# Antibody variants against a bacterial nucleotidyltransferase domain protein

The target is a bacterial polymerase beta nucleotidyltransferase domain-containing protein.

Target sequence: MQLNKTNVIENAHKYAELVRKQFNPYKIVLFGSYAKGNWAENSDIDIAVIVENINDDFLTTSKMLNKLTRNIDYRIEPILLEKNDDRSGFLSSILLYGITL

Starting Fv, with heavy (HC) and light (LC) chains each numbered sequentially: VH: EVQLLESGGGLVQPGGSLRLSCAASGFTLSIFRMSWVRQAPGKGLEWVSSINPGGVGTYYADSVKGRFTISRDNSKNTLYLQMNSLRAEDTAVYYCARKYYDLEGFPHSFPVWGQGTTVTVSS VL: QAVLTQPASLSASPGASASLTCTLRSGLNAGRLSIYWYQQKPGSPPQYLLRYLSDSSKQQGSGVPSRFSGSKDASANAGILLISGLQSEDEADYYCMIKEKKAYVFGGGTKLTVL

All structures and binding changes here are computed predictions, not measurements.

## 1. HC S30R/G57H

Problem: In the starting reference, HC Ser30 (CDR-H1) rests on target Phe58, and HC Gly57 (CDR-H2) grazes target Asn66. What do larger side chains do?

Solution: Predicted binding is improved, and this becomes the reference. HC Arg30 stays on target Phe58, HC His57 packs against target Asn66, and salt bridges rearrange elsewhere. The added packing may help, though neither change is tested alone.

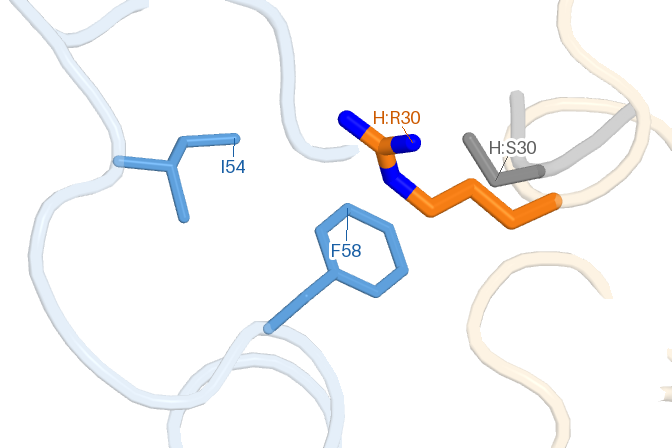
HC S30R, with the old side chain gray, the new one orange, and target Ile54 and Phe58 blue. Only one of the repeated predictions is pictured each time, with dashes for its possible hydrogen bonds; the description keeps to bonds found in a majority of the models.

## 2. HC G54S/L103I

Problem: HC Gly54 brushes target Phe58, Leu59 and Ser62, while HC Leu103 (CDR-H3) makes a backbone hydrogen bond to target Ser93. How do serine and isoleucine compare?

Solution: Predicted affinity decreases. The complex cannot be modelled confidently, leaving the cause unclear.

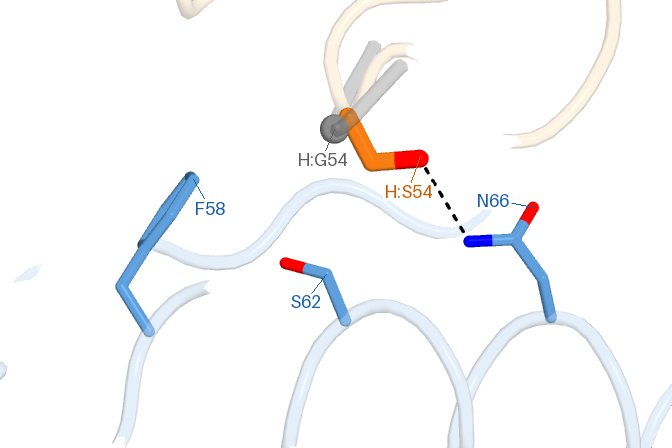
HC G54S beside target Phe58, Ser62 and Asn66.

## 3. HC R30S/H57A, LC L53N

Problem: HC Arg30, HC His57 and LC Leu53 (CDR-L2) contact target Phe58, Asn66 and Ala40, respectively. What if all three change?

Solution: Predicted binding is essentially unchanged, so the reference stays. HC Ala57 hardly reaches target Asn66, while LC Asn53 hydrogen-bonds to the backbone of target Trp39. Losses and gains may cancel.

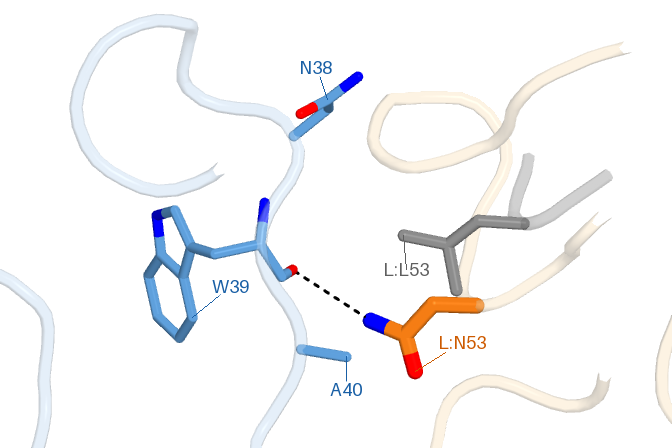
LC L53N with target Asn38, Trp39 and Ala40.

## 4. HC R30S/G105P, LC E100Q

Problem: HC Arg30 meets target Phe58, HC Gly105 skims target Ser93 and Tyr97, and LC Glu100 (CDR-L3) grazes target Asn42. How do serine, proline and glutamine fare?

Solution: Predicted binding is reduced, with no reliable pose. Proline might restrict a bend that glycine allows in CDR-H3, but its effect is not isolated.

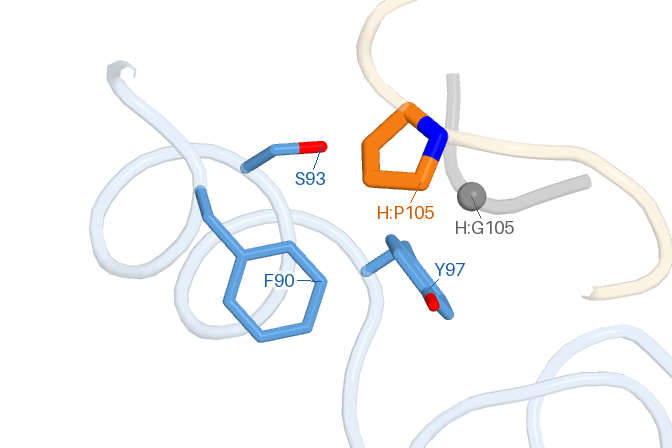
HC G105P near target Phe90, Ser93 and Tyr97.

## 5. HC K99D

Problem: HC Lys99 in CDR-H3 forms a salt bridge with target Asp44. What does reversing its charge do?

Solution: Predicted affinity decreases sharply. The new contacts are uncertain, but aspartate probably replaces attraction with repulsion near target Asp44 and Asp46.

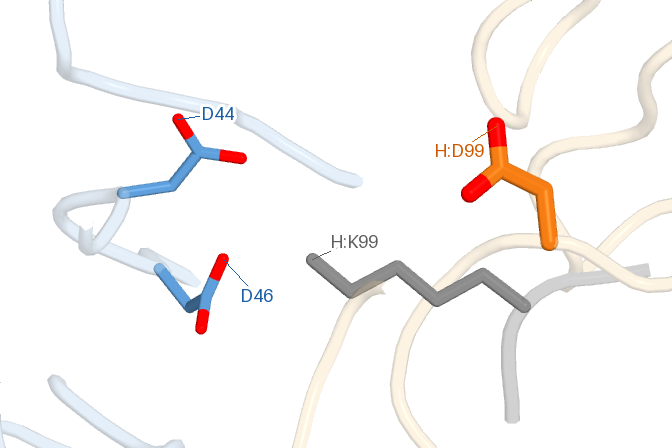
HC K99D with target Asp44 and Asp46.

## 6. HC T28R, LC L53D/S57D

Problem: HC Thr28 hydrogen-bonds to target Arg87, LC Leu53 touches target Ala40, and LC Ser57 bonds to the backbone of target Asn38. What if all become charged?

Solution: Predicted binding is greatly reduced, and no dependable pose emerges. Arginine may repel target Arg87, and burying aspartates could be costly.

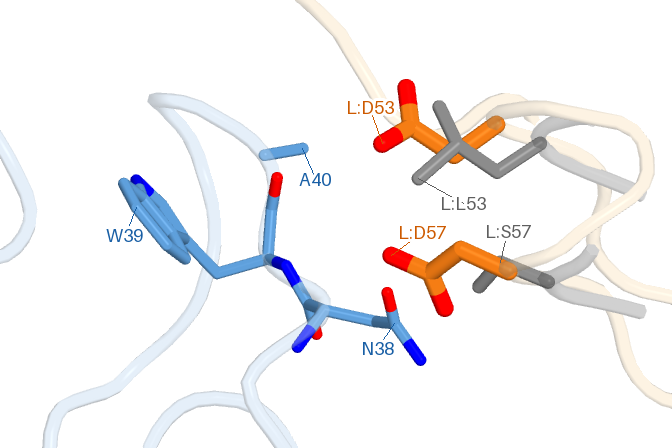
LC L53D/S57D beside target Asn38, Trp39 and Ala40.

## 7. HC I31L, LC L53F

Problem: HC Ile31 lies against target Leu81, and LC Leu53 against target Ala40. How do other hydrophobic shapes fit?

Solution: A large decrease in predicted affinity follows. Without a trustworthy structure, poor fit at either site is only a guess.

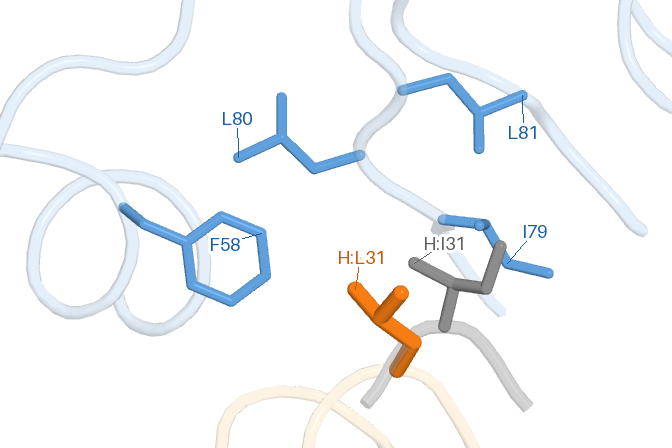
HC I31L among target Phe58, Ile79 and Leu81.

## 8. HC N52Q/G105Y

Problem: HC Asn52 lightly touches target Glu77, as HC Gly105 does target Gly32, Lys36, Ser93 and Tyr97. What does extra reach bring?

Solution: Predicted binding is reduced. HC Gln52 hydrogen-bonds to target Glu77, but HC Tyr105 finds little contact and HC Leu103 loses its bond to target Ser93. The bulky ring may displace CDR-H3.

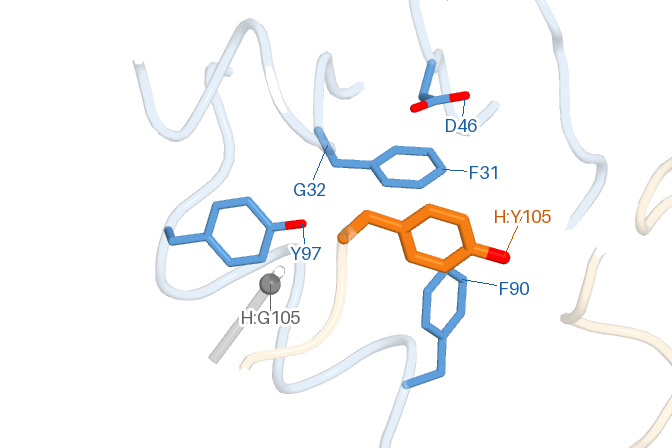
HC G105Y near target Gly32, Phe90 and Tyr97.

## 9. HC P53K

Problem: HC Pro53 in CDR-H2 sits against target Glu77 and Ile79. Does lysine suit this spot?

Solution: Predicted affinity decreases, and the pose is uncertain. Proline's compact ring may matter more than a possible charge pair with target Glu77.

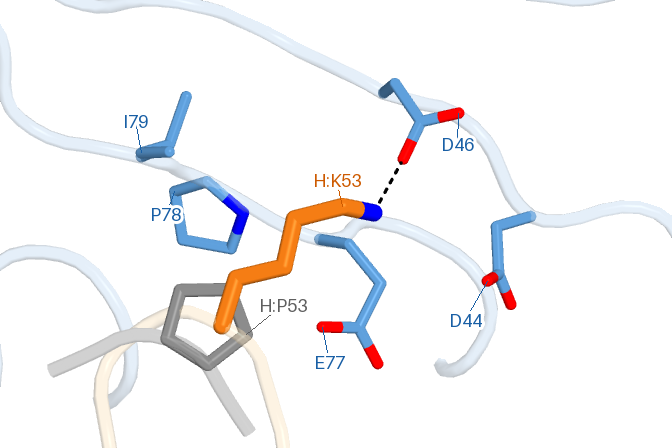
HC P53K with target Asp44, Glu77 and Ile79.

## 10. HC K99H/L103S, LC K102S

Problem: HC Lys99 and LC Lys102 both pair with target Asp44, while the HC Leu103 backbone bonds to target Ser93. What happens with histidine and two serines?

Solution: Predicted binding is strongly reduced. No convincing complex is obtained, but removing two positive charges beside target Asp44 is a plausible cause.

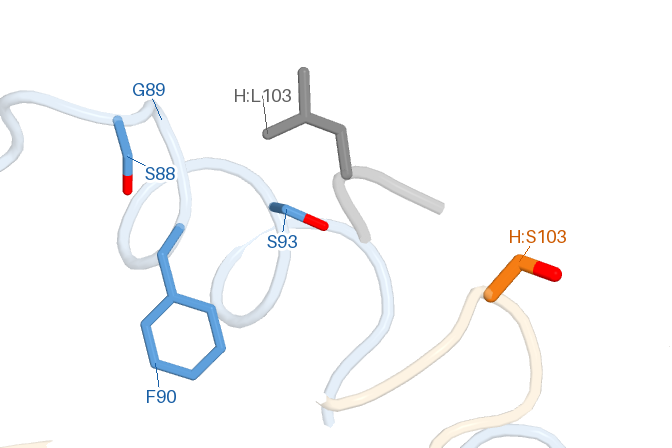
HC L103S laid onto the reference pose, near target Ser88, Phe90 and Ser93.

## 11. HC N52H/E104Y

Problem: HC Asn52 grazes target Glu77, and HC Glu104 makes a backbone hydrogen bond to target Lys36. How do aromatic replacements perform?

Solution: Predicted affinity decreases. Both retain the old contacts without adding any, while LC Lys102 loses its salt bridge to target Asp44, which may explain the decline.

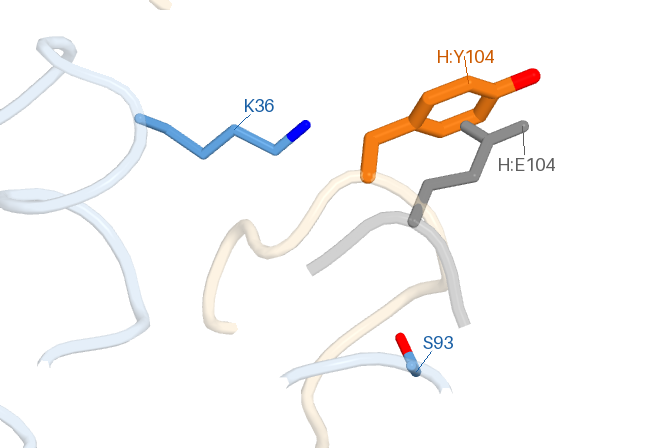
HC E104Y beside target Lys36 and Ser93.

## 12. HC R30E, LC R32Y

Problem: HC Arg30 contacts target Phe58, and LC Arg32 (CDR-L1) holds target Glu41 through packing and a backbone hydrogen bond. What if both arginines go?

Solution: Predicted binding is much reduced, with the geometry unresolved. A more negative binder may suit this acidic site poorly.

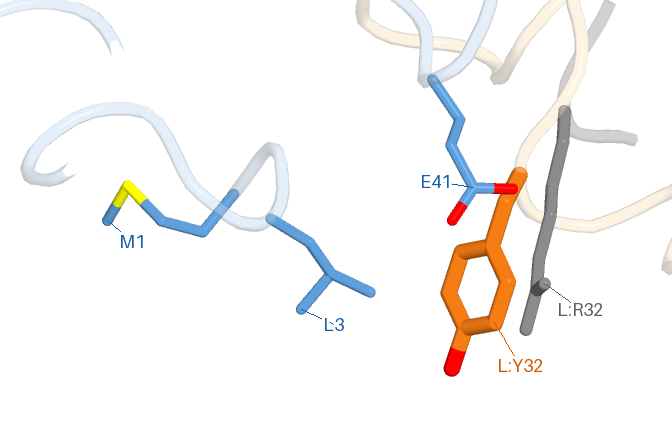
LC R32Y with target Met1, Leu3 and Glu41.

## 13. HC I31T

Problem: HC Ile31 leans on target Leu81. What does the smaller, more polar threonine do?

Solution: Predicted binding is about the same, and the change is not kept. HC Thr31 contacts target Leu81 and Phe90, perhaps because it branches like isoleucine.

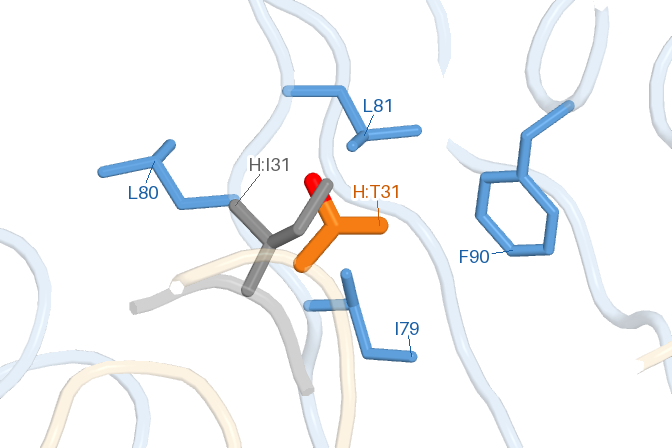
HC I31T among target Ile79, Leu81 and Phe90.

## 14. HC R30S/R33K/Y100G

Problem: HC Arg30 touches target Phe58, HC Arg33 bridges target Asp44 and Glu77, and HC Tyr100 has no stable target contact. What follows from shrinking all three?

Solution: Predicted binding is reduced. HC Ser30 and Lys33 preserve those contacts, but hydrogen bonds to target Arg87 and Lys36 disappear elsewhere, suggesting that the loops shift.

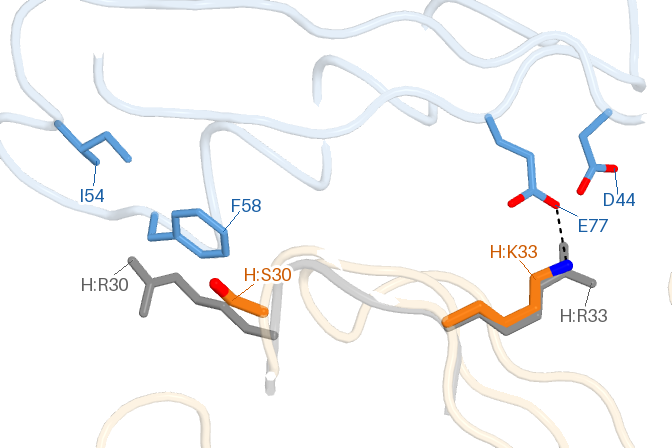
HC R30S/R33K with target Asp44, Phe58 and Glu77.

## 15. HC E104P

Problem: HC Glu104 bonds through its backbone to target Lys36. How does proline behave at this point in CDR-H3?

Solution: Predicted affinity increases greatly, making this the reference. HC Pro104 packs against target Lys36 and Tyr97 and makes a backbone hydrogen bond to target Ser93, which HC Leu103 loses. HC Tyr101 and Asp102 also gain packing. Proline probably steadies a well-fitting loop shape, and shedding a negative charge may contribute.

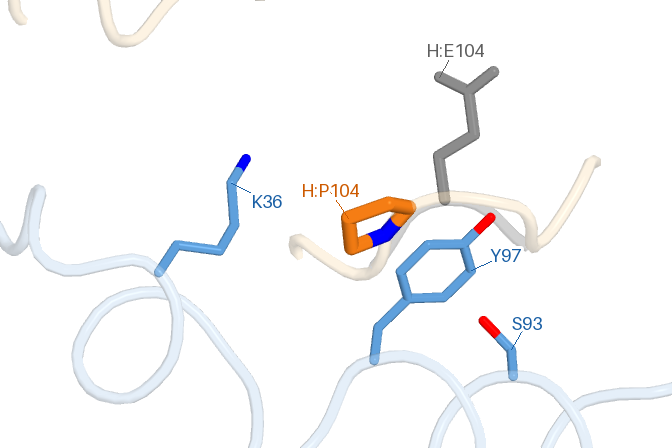
HC E104P beside target Lys36, Ser93 and Tyr97.

## 16. HC R33K/Y100G, LC S34Y

Problem: HC Arg33 pairs with target Asp44 and Glu77, HC Tyr100 lacks a steady target partner, and LC Ser34 (CDR-L1) just reaches target Ala40. What does this combination do?

Solution: Predicted binding is improved, and all three changes enter the reference. LC Tyr34 covers target Ala40 and hydrogen-bonds to the backbone of target Asn38. HC Lys33 bridges only target Asp44, and HC Lys99 loses its salt bridges. The tyrosine's contacts may outweigh these losses, but no variant isolates it.

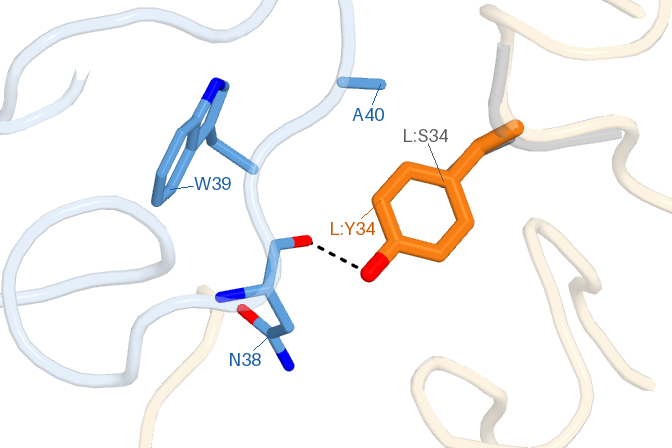
LC S34Y with target Asn38, Trp39 and Ala40.

## 17. HC R30A, LC L33K

Problem: HC Arg30 rests on target Phe58, while LC Leu33 skims target Ala40, Glu41 and Asn42. What do alanine and lysine offer?

Solution: Predicted binding is roughly unchanged, so the reference stands. LC Lys33 forms a salt bridge with target Glu41, while HC Ala30 loses hold of the target, possibly an even trade.

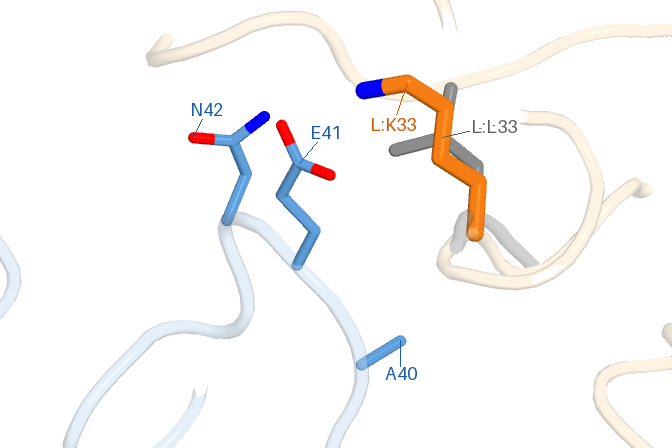
LC L33K near target Ala40, Glu41 and Asn42.

## The resulting design

The best design carries HC S30R/R33K/G57H/Y100G/E104P and LC S34Y. Its predicted binding is greatly improved over the start, and its interface is modelled with moderate confidence.

Final sequence: VH: EVQLLESGGGLVQPGGSLRLSCAASGFTLRIFKMSWVRQAPGKGLEWVSSINPGGVHTYYADSVKGRFTISRDNSKNTLYLQMNSLRAEDTAVYYCARKGYDLPGFPHSFPVWGQGTTVTVSS VL: QAVLTQPASLSASPGASASLTCTLRSGLNAGRLYIYWYQQKPGSPPQYLLRYLSDSSKQQGSGVPSRFSGSKDASANAGILLISGLQSEDEADYYCMIKEKKAYVFGGGTKLTVL

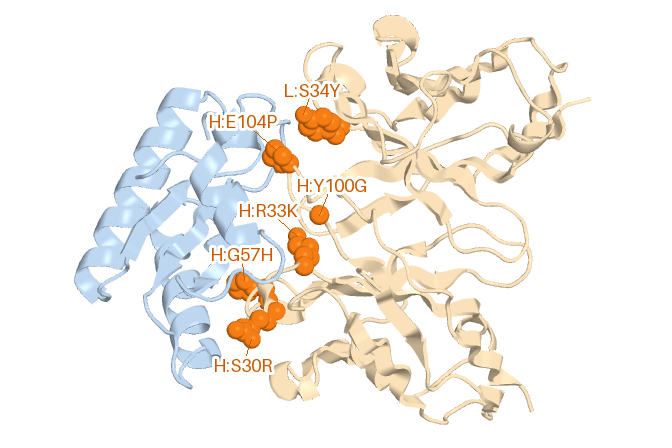
The final complex, with the target pale blue, the binder pale orange and changed side chains as orange spheres.

## What this target wants

The predictions favor a hydrophobic CDR-H3 surface, with HC Tyr101, Leu103 and Phe106 gathered around target Phe90. Beside them, HC Pro104 meets target Ser93 and Tyr97 and is the clearest single gain.

They also favor positive side chains near target Asp44, supplied by HC Lys33, LC Lys99 and LC Lys102. Around this core, HC Pro53 suits target Ile79, HC His57 meets target Asn66, and isoleucine or threonine at HC 31 fits target Leu81. LC Arg32 and Tyr34 hydrogen-bond to the backbone of the target's Asn38–Glu41 loop.

The predictions argue against aspartate at HC 99 and lysine at HC 53. Less certainly, since these changes came in combinations, they disfavor adding acidic residues at HC 30 or in CDR-L2, and replacing HC Gly54 or Gly105.